Designing a nanobody against an Oscillospiraceae DNA-packaging protein

The target, a DNA-packaging protein or one domain of it: MLTVQDLRAYLRLTSDKLDQEIQDTMDAAKLDLASAGMNDVDNALVDMAIKLYARWKFNYADKADQYRRDYQELKAALALVYPQGEEDQNV

The starting binder, a 124-residue nanobody: DVQLVESGGGLVHPGGSLRLSCAASGRTSSIAARGWFRQAPGKDREFVAAILVSFGIPYYADSVQGRFTISRDNDKNSVYLQMNSLKPEDTAVYYCAATTLYQDGDEYTSRRYWGRGTQVTVSS

Here is the predicted structure of the unmutated complex.
Amino acid sequence: MLTVQDLRAYLRLTSDKLDQEIQDTMDAAKLDLASAGMNDVDNALVDMAIKLYARWKFNYADKADQYRRDYQELKAALALVYPQGEEDQNV
Amino acid sequence: DVQLVESGGGLVHPGGSLRLSCAASGRTSSIAARGWFRQAPGKDREFVAAILVSFGIPYYADSVQGRFTISRDNDKNSVYLQMNSLKPEDTAVYYCAATTLYQDGDEYTSRRYWGRGTQVTVSS
Repeated sequence: MLTVQDLRAYLRLTSDKLDQEIQDTMDAAKLDLASAGMNDVDNALVDMAIKLYARWKFNYADKADQYRRDYQELKAALALVYPQGEEDQNV
Repeated sequence: DVQLVESGGGLVHPGGSLRLSCAASGRTSSIAARGWFRQAPGKDREFVAAILVSFGIPYYADSVQGRFTISRDNDKNSVYLQMNSLKPEDTAVYYCAATTLYQDGDEYTSRRYWGRGTQVTVSS
């Protein structure tokens, strides 16, 4: 399970001074993923999505736009694996 | 606006192998993920495998982990499912699937596309 300490390291922060903001960001990512069908899912791809969300929100390396797109792409891909009962077929 | 065509299904003995192919056409640059699902008679469609296009990361259902391998050929807009050590319970219609990601201003939307399916039968 992904922790605040894991995200701190992933964001290359060496102190715990932003841990509350990291926790709030992780909670927000989990809620957004849950709305897309990834409720209470514990796997590495969901963890990667949360990491990308955090890098987006913290503007890691001044590349927030890139991490936002990566997050949205991963979220769309995971919706293939964890459908919410919706099916959208186009010919 | 994405079309998917599966091929490579057939009849095989238990322990055998098959390779499924799925060619994509249309707005393929919008594809975020490609995957495979299957549906056995009387059962719900179930996830088999996916590959996340931008990340190159494969993901597998537990029932096929270690036996099936998903791969892609971007030049041919195709994904493949190598199925090894096949069992009778793998018998199903296999569907290729894709999700697209579209950006309209500050909003992202996605859509899911399905192929027509290819029959895989594993029987003695």

The site centers on the target's helical stretch from R68 to V81, with nearby L45 and M48 and loop residues P83 and D88. The binder's CDR2 and framework meet mostly hydrophobic side chains, while CDR3 runs along the more polar R68, Q72 and E73 and reaches the target's backbone. Numbering is sequential along each chain, not an antibody scheme. All structures and binding effects here are computed; none is measured. Each variant is compared with the reference, the best design up to that point, and all changes are in the binder.

S54→G + Y108→S + R111→K + R112→S replaces a hydrogen bond donor to target E73, a ring against target R68 and Q72, a salt-bridge partner of target D88, and an arginine bonded to target A79's backbone. The set is predicted to be very harmful. No reliable binding mode emerges, perhaps because several anchors go at once.

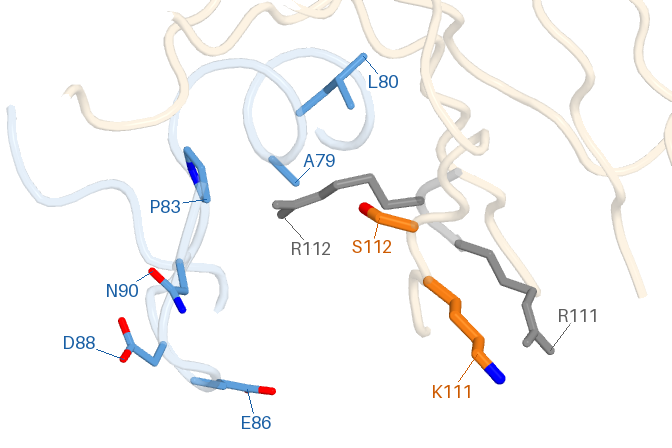
R112→S and R111→K near target A79, L80, P83 and D88, with old side chains gray, new ones orange and target residues blue. Dashes in these pictures mark polar contacts in a single prediction; the text counts only contacts that most of the models share.

I57→L + T99→R + R111→Y alters the contact with target L45 and M48, the threonine that bonds to target A76's backbone and touches L80, and the bridge to target D88. Predicted binding diminishes sharply, and the complex cannot be placed with confidence. Arginine may be too long for position 99, though it is not tested alone.

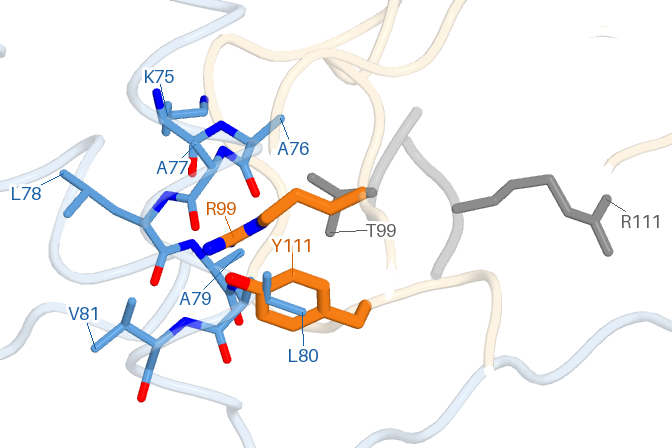
T99→R and R111→Y laid onto the reference pose, with target K75 to V81.

Y59→G removes a CDR2 side chain that lies against target L45 and V81 and hydrogen-bonds to target Y82. This is predicted to be harmful. Glycine keeps no stable contact, suggesting that the ring, its hydroxyl or both help hold this edge.

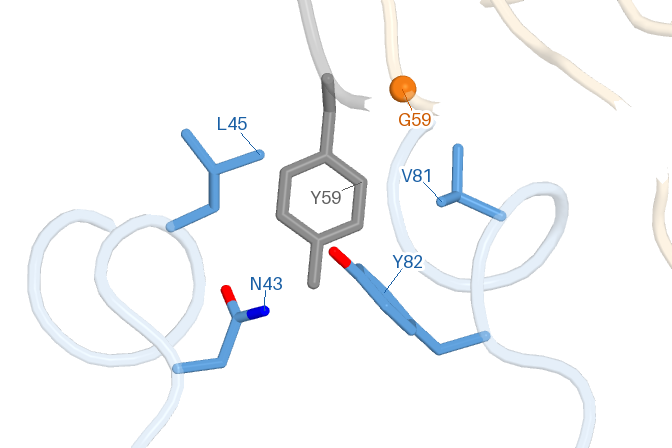
Y59→G beside target N43, L45, V81 and Y82.

R34→M + T100→V + D104→N involves a CDR1 residue that grazes target L80 and two CDR3 residues with no lasting target contact. Together they are predicted to boost binding, and this becomes the reference. The new side chains engage no more than the old, but binder A32, L52 and Y108 pick up target A76, L45 and R69, respectively. The benefit may come indirectly, through loop shape.

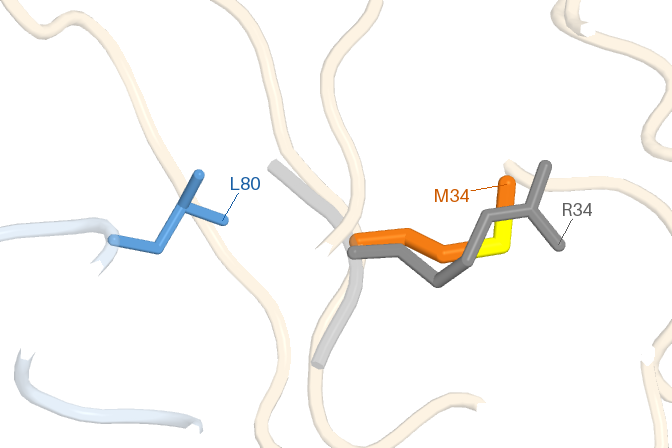
R34→M near target L80.

A32→L + T99→Y + Y108→L + S110→Y enlarges three small residues around target A76 and replaces the ring on target R68, R69 and Q72. It is predicted to diminish binding greatly. The model finds no convincing arrangement; crowding against the helix is a plausible cause.

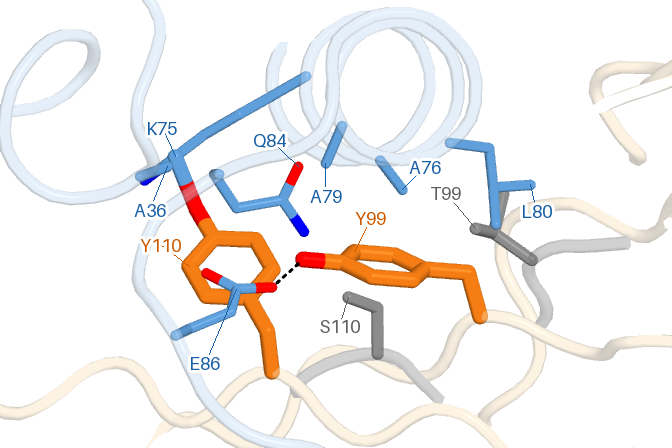
T99→Y and S110→Y near target K75, A76, A79 and L80.

L101→F swaps a CDR3 leucine resting on target R69, Q72 and E73 for a ring. The change is predicted to be harmful. Phenylalanine trades R69 for target A76, while binder A32 loses A76 and binder T99 loses both its backbone hydrogen bond and target L80. The ring seems to displace its neighbors.

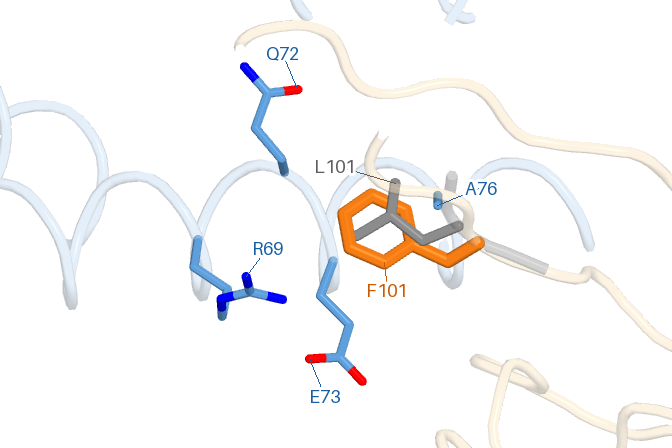
L101→F among target R69, Q72, E73 and A76.

G35→L + F55→A + A98→Y adds bulk at two positions that skim target L80 and removes a ring from target M48 and L74. A steep drop in binding is predicted, with no dependable pose. Either crowding or the lost hydrophobic cover could be responsible.

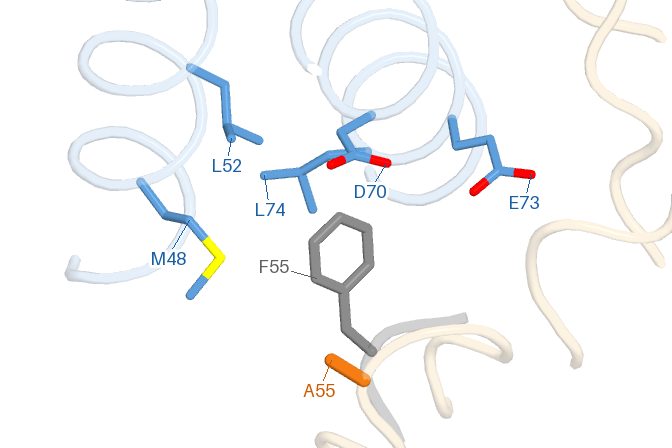
F55→A laid onto the reference pose, with target M48, L52, D70, E73 and L74.

T99→N changes only the residue that bonds to target A76's backbone and touches L80. It is predicted to be helpful and is carried forward. Asparagine keeps both interactions. Binder A50 gains target L80, binder Y59 bonds to target N43, and binder L52 moves from target L45 to L78, though binder F55 loses target M48. The small amide may let CDR2 settle differently while preserving the backbone bond.

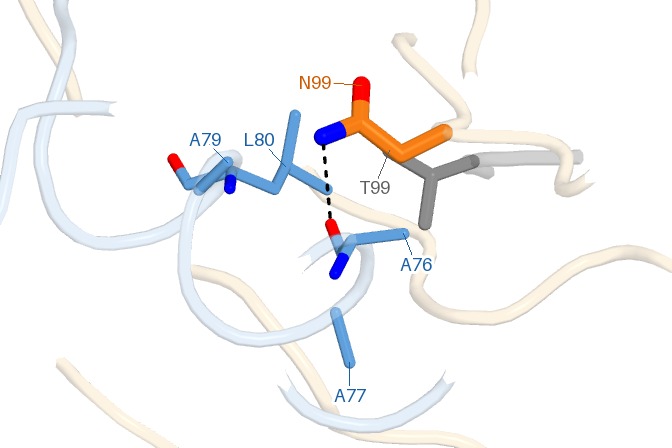
T99→N beside target A76, A77, A79 and L80.

E107→K reverses a charge that only brushes target R68. The swap is predicted to be harmless, with no gain, and the reference stays. Lysine is just as marginal, which probably explains why its charge matters little.

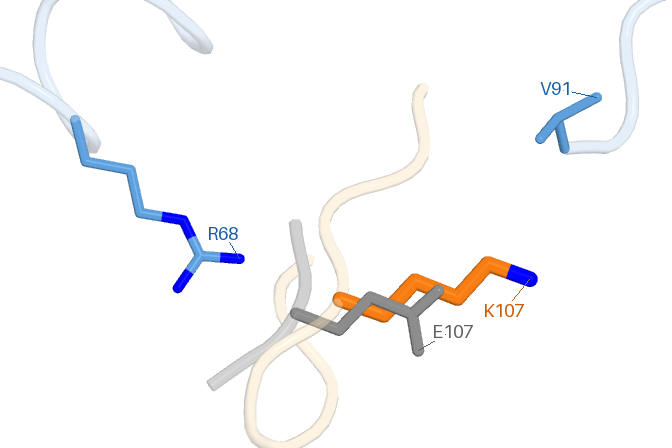
E107→K near target R68 and V91.

T109→Q lengthens a CDR3 residue with no stable target contact. This too is predicted to be harmless, and it is not kept. Glutamine makes no steady contact either. Binder R45 forms a salt bridge with target D88 and binder W114 touches it, to no evident advantage.

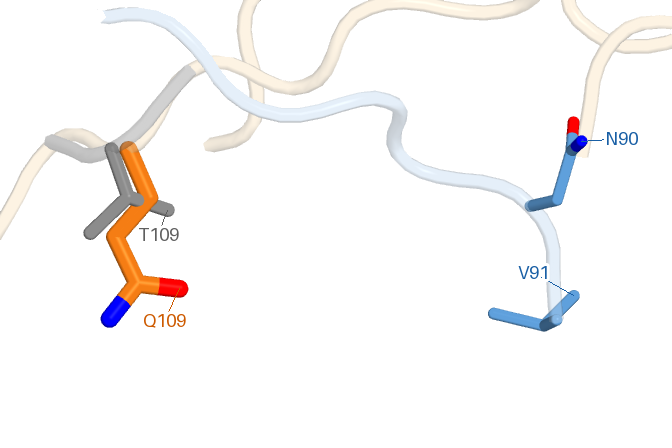
T109→Q near target N90 and V91.

S54→R + G56→D + N99→E + R111→E puts new charges at the serine bonded to target E73, a noncontacting glycine, the asparagine on target A76 and L80, and an arginine now barely reaching target D88. The combination is predicted to diminish binding. R54 forms salt bridges with target D70 and E73, but E99 loses the backbone bond and L80, and binder A50 and L52 lose target L80 and L78. A charged glutamate cannot donate to a backbone carbonyl, which may contribute.

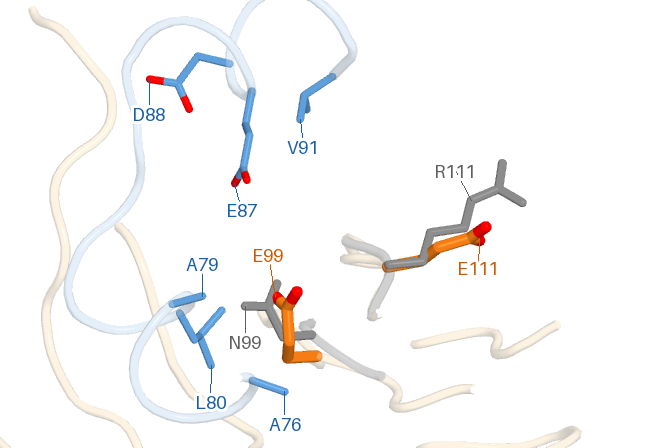
N99→E and R111→E near target A76, L80, E87 and D88.

I57→V + P58→A + E107→K + R111→T trims the contact with target L45, replaces a noncontacting proline, and alters residues at the fringes of target R68 and D88. This variant is predicted to boost binding and becomes the reference. V57 still meets L45, and T111 only grazes target Q89. The contacts do not explain the gain, but arginine at 111 appears dispensable.

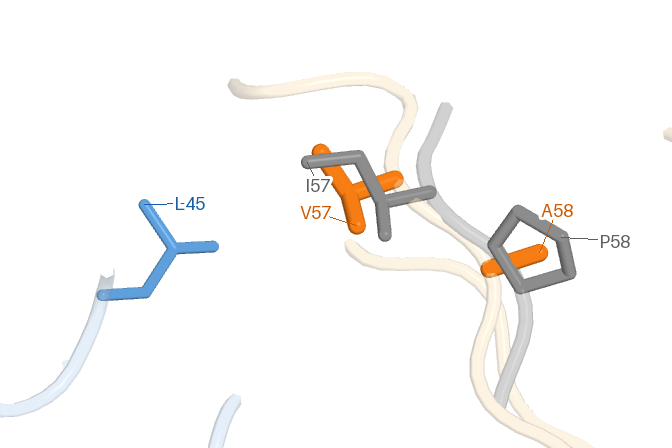
I57→V and P58→A beside target L45.

M34→R + A58→P + N99→S restores two starting residues with little or no target contact and shortens the side chain on target A76 and L80. It is predicted to be strongly harmful. Serine keeps the backbone bond but loses L80. Binder S110 gains target A76, while binder A50, L52 and V57 lose target L80, L78 and L45. The hydrogen bond apparently cannot compensate for looser hydrophobic packing.

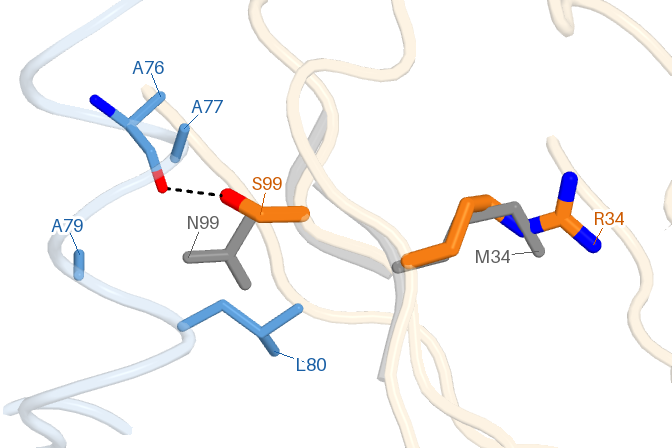
N99→S and M34→R near target A76, A77, A79 and L80.

V57→R + Y108→F + R112→F changes the residues on target L45, on target R68, R69 and Q72, and on target A79 and L80. Predicted binding diminishes severely. Those surfaces stay covered, but F112 cannot make the hydrogen bond to A79's backbone, and binder N99 loses L80. The missing bond and a charge placed against L45 are both suspects.

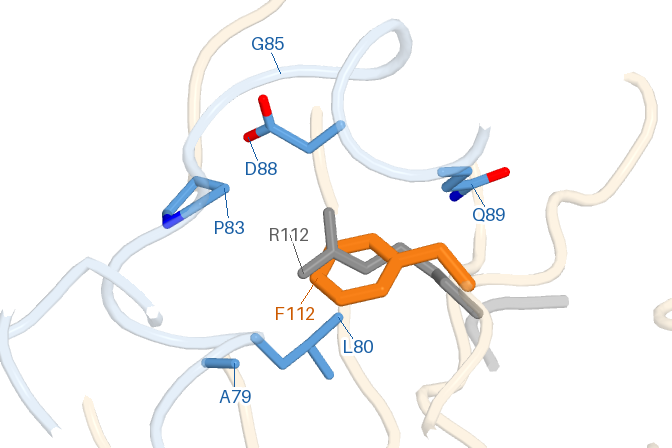
R112→F near target A79, L80, P83 and D88.

A33→G deletes a CDR1 methyl group that sits against target A77 and L80. The change is predicted to be harmful. Glycine hardly reaches either, despite binder A32 gaining target E73 and binder Y59 gaining target L45. The methyl probably fills a small hydrophobic space.

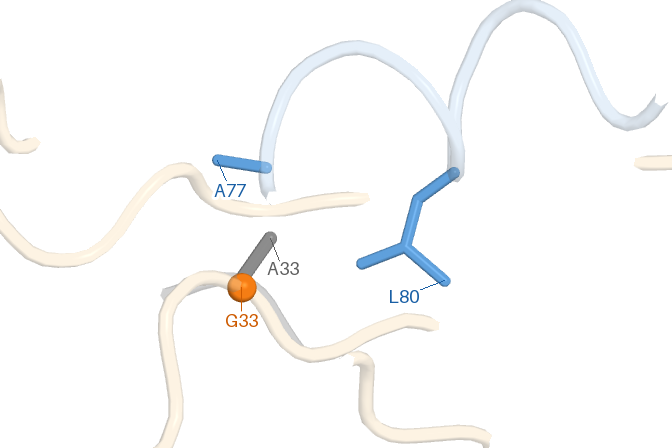
A33→G beside target A77 and L80.

A33→G + L52→G + F55→L + V57→T reduces hydrophobic side chains that together cover target L45, L74, A77, L78 and L80. It is predicted to be very harmful. No trustworthy complex forms, consistent with too little remaining to cover this patch.

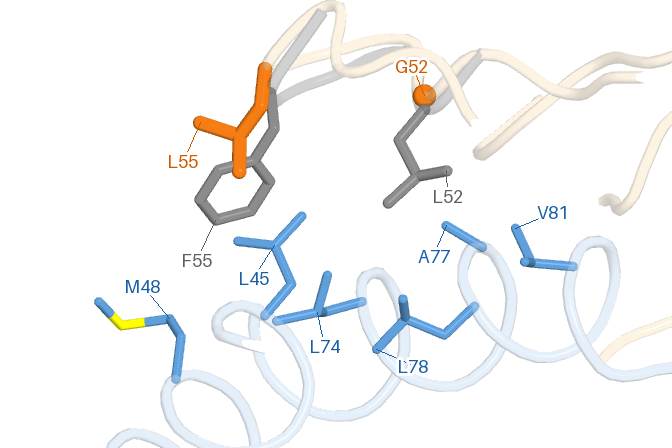
F55→L and L52→G laid onto the reference pose, with target L45, M48, L74, A77, L78 and V81.

L101→F + D106→G + Y108→I + T111→S alters the CDR3 contacts with target R68, R69, Q72 and E73, including D106's main-chain bond to R68, plus a residue grazing target Q89. Binding is predicted to diminish markedly, and the pose is uncertain. L101→F was unfavorable alone earlier, and the other changes may further unsettle the loop.

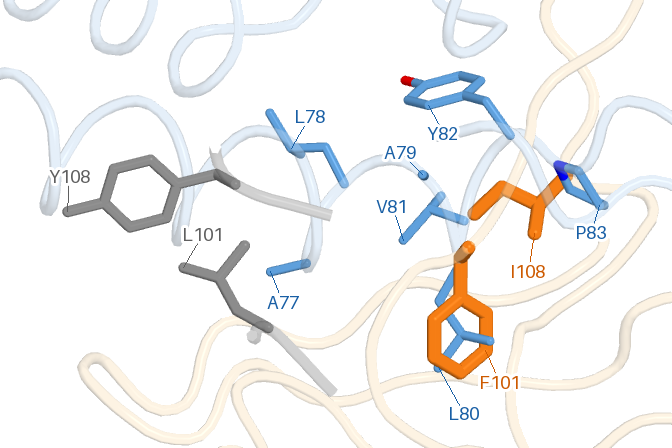
L101→F and Y108→I laid onto the reference pose, with target A77 to P83.

The best design carries R34→M + I57→V + P58→A + T99→N + T100→V + D104→N + E107→K + R111→T. It is predicted to bind far better than the start, with a confidently modelled interface.

Its sequence: DVQLVESGGGLVHPGGSLRLSCAASGRTSSIAAMGWFRQAPGKDREFVAAILVSFGVAYYADSVQGRFTISRDNDKNSVYLQMNSLKPEDTAVYYCAANVLYQNGDKYTSTRYWGRGTQVTVSS

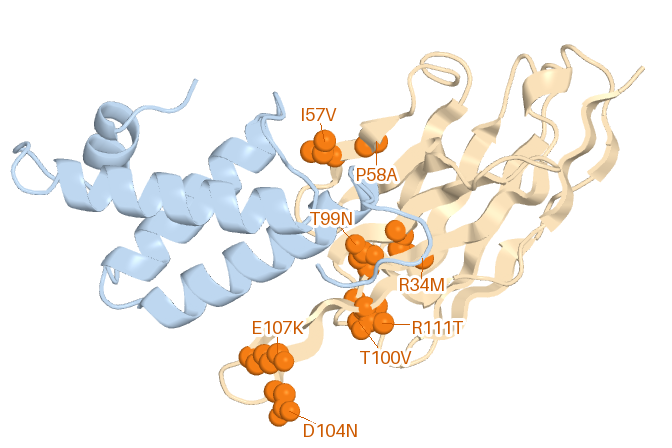
The final complex, with the target pale blue, the binder pale orange and side chains that differ from the start as orange spheres.

The predictions favor close hydrophobic cover of target L45, L74, A77, L78, L80 and V81. Binder A32, A33 and A50 supply small side chains, L52 and V57 aliphatic ones, and F37, F47, F55 and Y59 rings, with Y59 also bonding to target N43. Single changes support keeping the methyl at 33 and tyrosine at 59.

Along the helix, they favor a compact hydrogen bond donor at binder position 99 that reaches both target A76's backbone and L80, with asparagine preferred to threonine, and leucine over phenylalanine at 101. Binder S54 on target E73, D106 on R68, Y108 on R68, R69 and Q72, and R112 on A79's backbone complete the modelled interface, although none is tested alone. Binder positions 107 and 109 tolerate the changes tried, and 111 need not be charged.

The predictions disfavor adding bulk near target A76 and L80, thinning the hydrophobic cover, and giving up bonds to the target's backbone. New salt bridges to target D70, E73 or D88 come with no predicted gain in the variants that form them.